The target was the SLAP domain-containing protein from Brochothrix.

Target sequence: MDWMDYPDTLSADELLEQLNQANIKDFKGYLLFNAYHFQAKLVSIYHALQASDTIVLDLYNPNTDTGEDLLIAMTIDGDYIIEQNKTTLVVPVSLEAVQVERYPYPAVVFLKAYTAKKITSTILADV

Starting minibinder sequence: SGPTPEDYRELIEELKEEVEKFDIPEELREDLLEALEEAKEEGEPKKLMRFVMRVFIKHGLVSDPAYDSIRNFLIDRIQGFLRQ

Predicted structure:
């Protein structure tokens, strides 16, 4: 995939811009890269996660300025991939906070690892 | 206790009713109604989103702002059902 050559230091907004300029709209019809139109949902996603379990603040940290957080992708099943504070969150369609997965690297690194089938997730399909 | 198979079929019929009301091209409407019927026949609620999103992918509308309200309505309704 084209993003395997992207720098590991690429920010979330630079990643989305590169995908947009390359006209890359999806990965295998499974990950949908439309963060522009999904960004409006980010606040509602965080509100739903807080309503599910207020103890998982470090997981998505809704009380900090989320102006830098970006929704990277939605799966065709409605799960989300979000970059927060240089980490990657995988959020299930159910929006159950206890099931959110956190990976200790930014979305570009996560996407490369996912493409290389190095991610073991209970949420994302192995495509 | 989660939603029953009857709850799922009722959701599908509600979504069909809403799709009938949207101001959208008839080809898109027909494809959405067909996808909802296929999802009902398949019978697994966790797969409902993919039936719907594949239609938006087919029509090139995933990123089209003119369809945000309709797409988000469907996404939100499906997520609300699965969240139960």

All structures and effects on binding were computed with a model, and none was measured.

Round 1 changed M to W at position 53, in helix 3 of the binder, where the methionine lay against the target's L32 and M74. The variant ranked lower than the starting design, which remained the current lead. The tryptophan kept both partners and also reached the target's I76, but helix 4 paid for it: the binder's D68 and I75 no longer rested on the target's H37 and M74, and its Q79 lost a hydrogen bond to the backbone of target G78. The bulky ring probably shifted the way the binder sat.

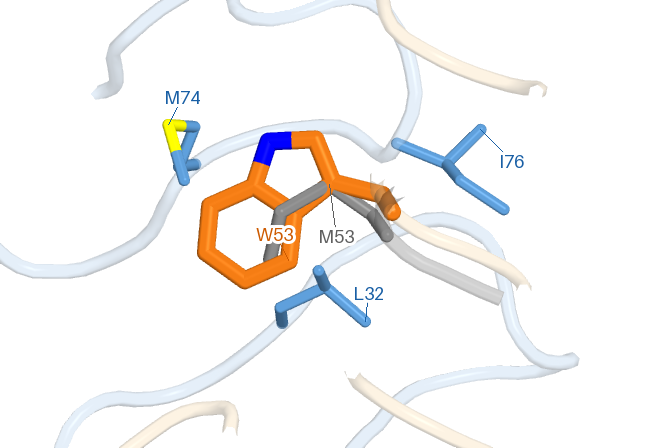
M to W at position 53, with the old side chain in gray, the new one in orange and the target's L32, M74 and I76 in blue. Each close-up shows one of several predicted models, with close polar atoms joined by dashes; some don't hold up in repeat predictions, and the text doesn't count them.

Round 2 tried R to M at position 50, also in helix 3. The arginine formed a salt bridge with the target's D77 and leaned on the neighboring I76, to which it was also hydrogen-bonded backbone to backbone. The mutation was predicted to weaken binding greatly. The variant could not be placed reliably on the target, so its contacts were unknown. Methionine is long and flexible but uncharged, which suggested that the pairing with D77 mattered.

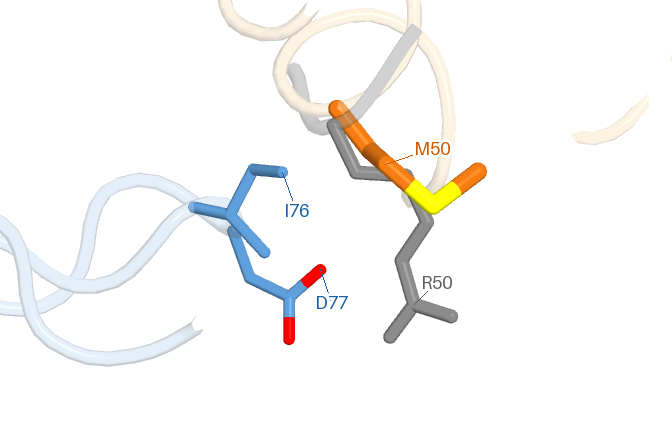
R to M at position 50, shown with the target's I76 and D77.

Round 3 combined R to K at position 50 with P to Q at position 65. The arginine held the target's I76 and D77, while the proline, in a binder loop, had no lasting contact with the target. Together the mutations ranked lower than the current lead. Lysine preserved the salt bridge and still touched I76, but the backbone hydrogen bond disappeared, as did the contact between binder M53 and target L32. The new glutamine only grazed the target's H37. A positive charge seemed to do part of the arginine's job, although the loop mutation could have contributed to the drop.

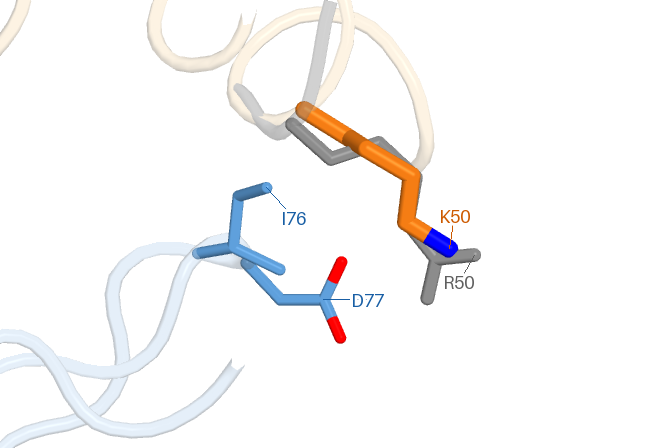
R to K at position 50, beside the target's I76 and D77.

Round 4 made two mutations in helix 4, N to E at position 72 and R to K at position 83. The asparagine had only brushed the target's K41, and the arginine its A48, S94 and L95. The pair was predicted to be tolerated, ranking about level with the current lead, and was not carried forward. The glutamate formed a salt bridge with K41 and, along with binder I75, settled against the target's Y36. The lysine stayed at the fringe, near target A48, A51 and S94. Meanwhile the binder's R50 and D68 lost their hydrogen bonds to the target, and its M53 left target L32, so gains and losses may have cancelled.

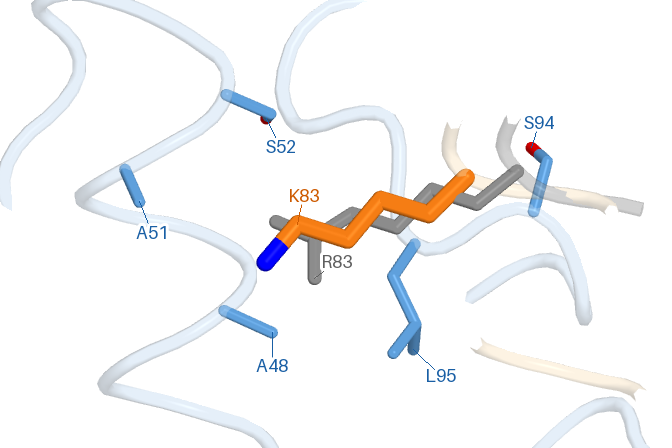
R to K at position 83, with the target's A48, A51, S52, S94 and L95.

Round 5 paired N to D at position 72 with Q to E at position 79, again in helix 4. The asparagine was marginally in touch with the target's K41. The glutamine hydrogen-bonded to the target's Y80 and G78 backbone and lay against Y80 and V93. This variant was predicted to strengthen binding and became the current lead, with both mutations carried forward. The glutamate retained the hydrogen bond to Y80 and traded the glutamine's other contacts for a salt bridge with K41, while the aspartate just skimmed target H37. Added negative charge beside the lysine was a plausible cause, but neither mutation was tested alone.

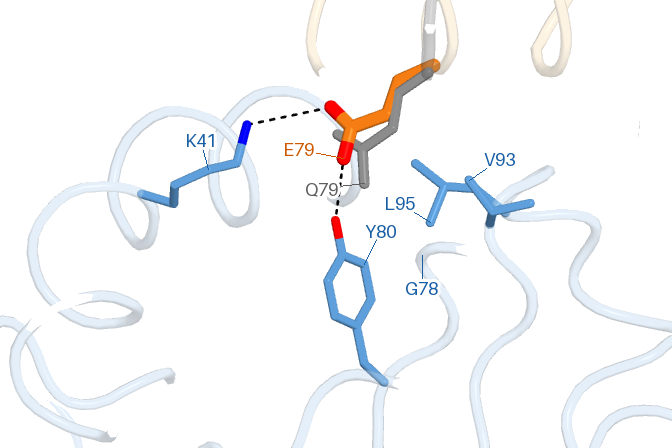
Q to E at position 79, among the target's K41, G78, Y80, V93 and L95.

In round 6, R to T at position 50 replaced the arginine that engaged the target's I76 and D77. The design ranked far lower than the current lead, and no dependable arrangement of the complex emerged. Threonine is short, branched and neutral, so it presumably supplied neither the reach nor the charge needed to pair with D77.

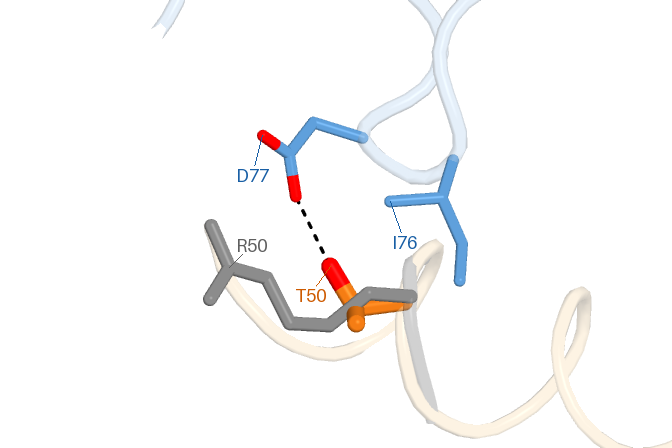
R to T at position 50, next to the target's I76 and D77.

Round 7 altered neighbors in helix 3: M to Q at position 49 and R to Y at position 50. The methionine had covered the target's D77 and G78, beside the arginine's contacts with I76 and D77. The combination was predicted to be severely damaging, and the binder's placement was again uncertain. Losing the positive charge could have been enough, given the earlier neutral replacements, so the glutamine's own effect remained unknown.

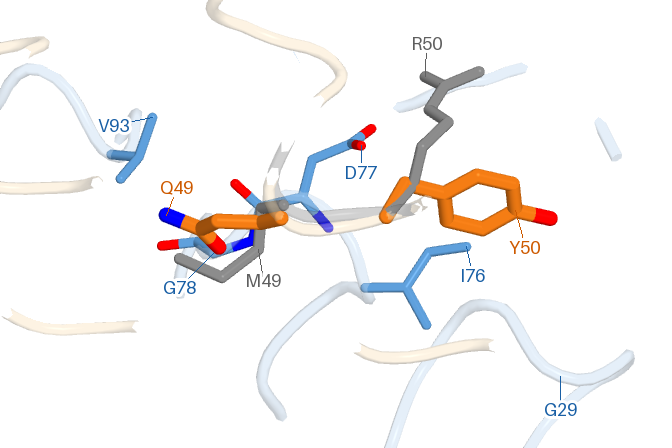
R to Y at position 50 and M to Q at position 49, overlaid on the earlier design's pose, with the target's G29, I76, D77, G78 and V93.

Round 8 changed P to E at position 65, where the loop proline made no consistent contact with the target. The mutation was predicted to be advantageous and was kept in the current lead. The glutamate found no steady partner either, so the contacts did not explain the gain. A freer loop backbone or a longer-range effect of the negative charge were possibilities only.

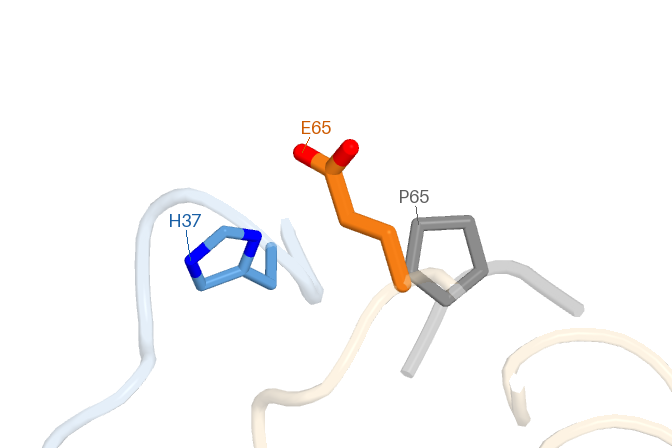
P to E at position 65, shown with the target's H37.

Round 9 tested M to I at position 53, whose methionine by then spanned the target's L32, M74 and I76. This was predicted to destabilize the complex. Isoleucine reached only I76, and the binder's I57 and V62 also came away from L32. Taken with the tryptophan result, this suggested that the hydrophobic patch suited a slender, flexible chain better than a branched or bulky one.

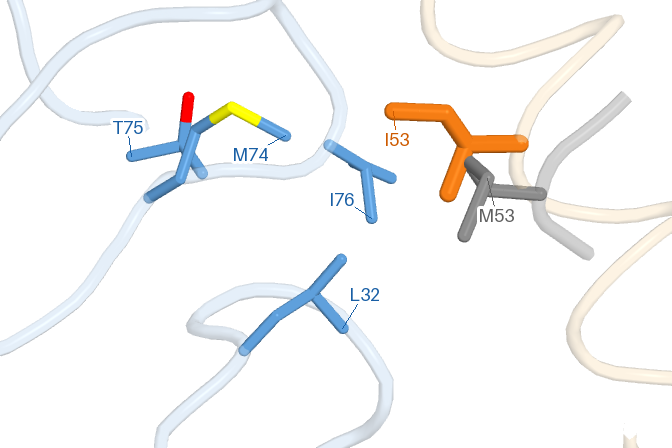
M to I at position 53, with the target's L32, M74, T75 and I76.

Round 10 reversed a charge in helix 3 with R to E at position 54, where the arginine had scarcely met the target's I76. The variant ranked lower. The glutamate and binder I57 both pressed against I76, and binder E79 against target Y80. However, the binder's M53 lost I76, and its R83 lost a hydrogen bond to the backbone of target V93. An acid may have been unwelcome in the vicinity of the target's D77, or the new contacts may have been worth less than those they displaced.

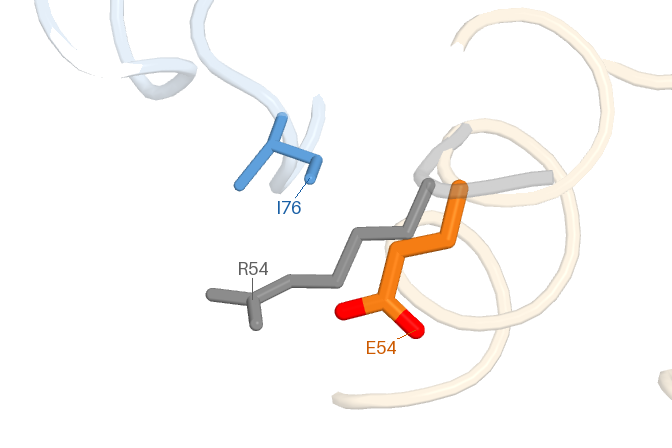
R to E at position 54, beside the target's I76.

Round 11 introduced M to R at position 49, where the methionine lay along the target loop at I76, D77 and G78. Binding was predicted to weaken sharply. Locally the arginine looked well connected, touching the target's M74, D77 and G78 and hydrogen-bonding to the backbone of its T75 and I76. Elsewhere, binder M53 parted from target M74, binder V62 from target L32, and binder E79 lost its hydrogen bond to target Y80. Accommodating the long, charged side chain probably disturbed the wider interface.

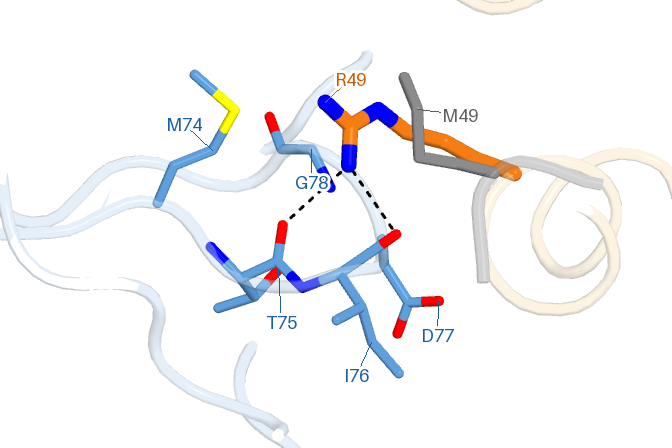
M to R at position 49, along the target's M74, T75, I76, D77 and G78.

Round 12 shortened a helix 3 side chain, I to V at position 57, where the isoleucine sat against the target's G29 and L32. The result ranked lower than the current lead. Valine kept L32 but no longer reached G29, and new contacts from the binder's S63 and E65 to target H37 did not make up the difference. The missing methyl group had likely helped fill this edge of the patch.

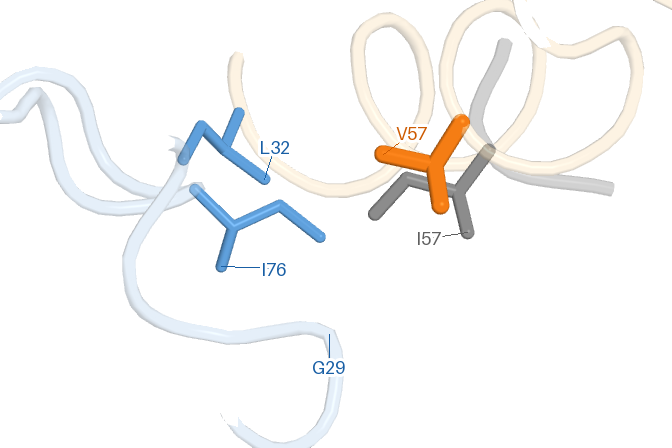
I to V at position 57, with the target's G29, L32 and I76.

Round 13 returned to the arginine that paired with the target's D77 and rested on its I76, this time with R to H at position 50. The mutation was predicted to destabilize the complex severely, leaving no trustworthy bound structure. Histidine is shorter than arginine and mostly uncharged at neutral pH, so it probably could not sustain the salt bridge.

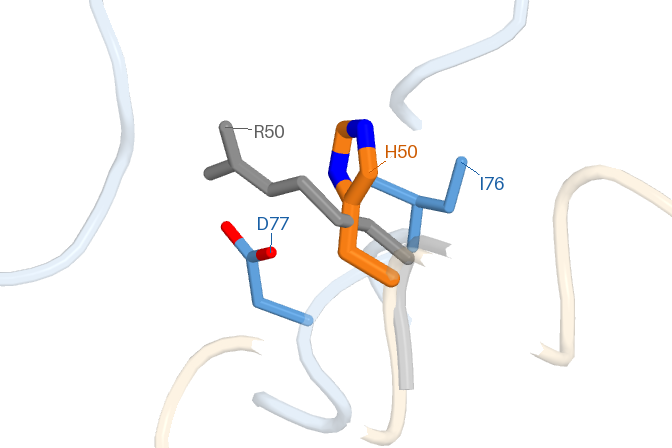
R to H at position 50, shown with the target's I76 and D77.

Round 14 combined M to V at position 49 with E to K at position 65. The methionine touched the target's I76, D77 and G78, while the loop glutamate had no regular partner. The pair was predicted to be damaging. Valine retained D77 and G78 but lost I76, and the lysine came to rest on target H37. The binder's E79 and L82 picked up target L95 and S94, respectively, while its M53, V62 and R83 lost their links to target I76, L32 and V93. Either the shorter side chain or the removal of the previously favorable glutamate could have been responsible.

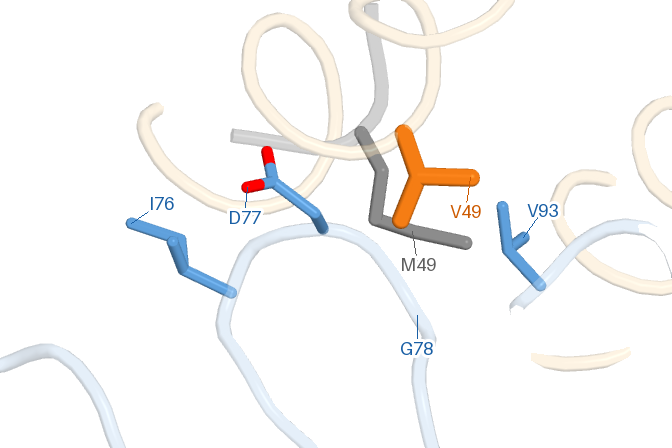
M to V at position 49, with the target's I76, D77, G78 and V93.

Round 15 brought together M to I at position 53 and R to E at position 54. The methionine had bridged the target's L32, M74 and I76, and the arginine had lightly touched I76. This design ranked far lower, a larger drop than either mutation had caused alone. Both new residues met I76, the isoleucine also kept M74, and binder E65 gained target H37. Yet target L32 lost contact with binder positions 53 and 62, and binder R83 no longer hydrogen-bonded to target V93. The two penalties appeared to accumulate.

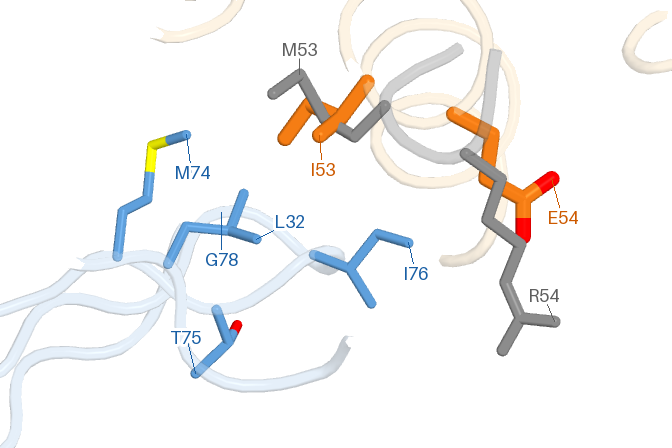
M to I at position 53 and R to E at position 54, with the target's L32, M74, T75, I76 and G78.

Round 16 changed R to H at position 83, near the end of helix 4. In the current lead this arginine hydrogen-bonded to the backbone of the target's V93 and lay across its S94 and L95. The mutation was predicted to weaken binding. Histidine kept L95 and bonded to the S94 backbone instead, while binder E79 and L82 gained contact with target Y80 and S94. Arginine's longer reach probably suited this target loop better.

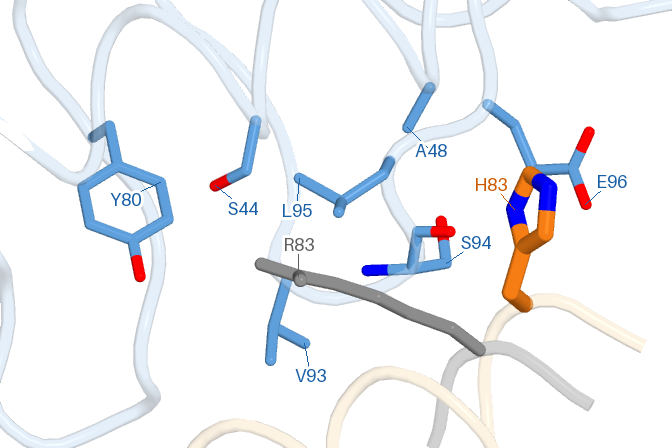
R to H at position 83, with target residues including Y80, V93, S94 and L95.

Round 17 tried S to D at position 63, a binder loop residue in only faint contact with the target's K25, N34 and H37. The variant ranked lower than the current lead. The aspartate made a salt bridge with K25, but the adjacent binder V62 lost its hold on target L32. The new charge pair may have drawn the loop away from a more valuable hydrophobic contact.

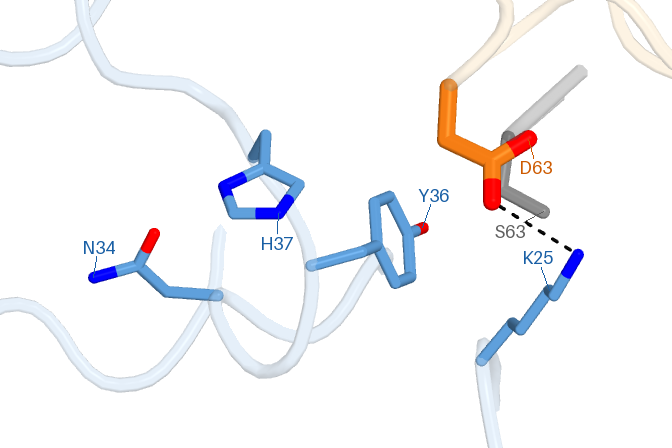
S to D at position 63, with the target's K25, N34, Y36 and H37.

The best design overall was the one from round 8, carrying P to E at position 65, N to D at position 72 and Q to E at position 79. It ranked far higher than the starting design, and its interface was predicted with confidence.

Final sequence: SGPTPEDYRELIEELKEEVEKFDIPEELREDLLEALEEAKEEGEPKKLMRFVMRVFIKHGLVSDEAYDSIRDFLIDRIEGFLRQ

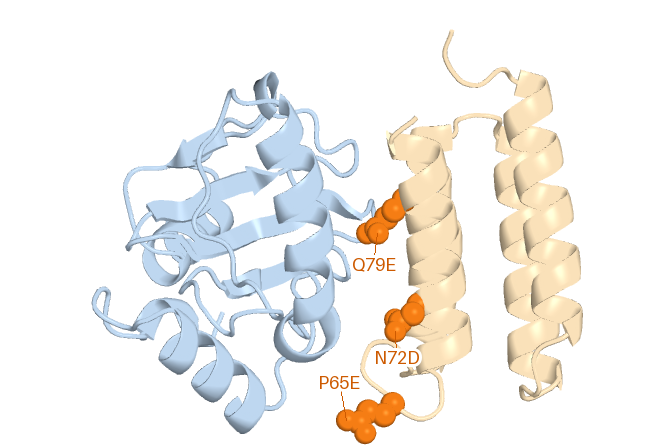
The whole final complex, with the target in pale blue, the binder in pale orange and the side chains that differ from the start as orange spheres.

Against this target, the predictions favored a binder anchored by arginine at position 50, facing the target's I76 and D77. Every variant without a positive charge there ranked far lower, and even lysine, tested alongside another mutation, fell short. Around that anchor they favored closely fitted hydrophobic side chains: methionine at 49 along the target's I76 to G78, methionine at 53 across its L32, M74 and I76, and isoleucine at 57 on its G29 and L32. The binder's V62, I75 and L82 added nonpolar contacts with target L32, M74 and V93, respectively, but were never varied.

On helix 4, the preferred design presented the acidic D76 and E79 to the target's K41, with E79 also bonding to target Y80, and kept arginine at 83 for the target's V93 to L95. Aspartate at 72 was favored only as part of a pair with E79, and glutamate at 65 on its own, for no evident structural reason. The predictions argued against arginine at binder position 49, bulk or branching at 53, a smaller residue at 57, and acids at 54 or 63. New hydrogen bonds and salt bridges did not pay off when they came at the expense of the hydrophobic contacts around the target's L32 and M74.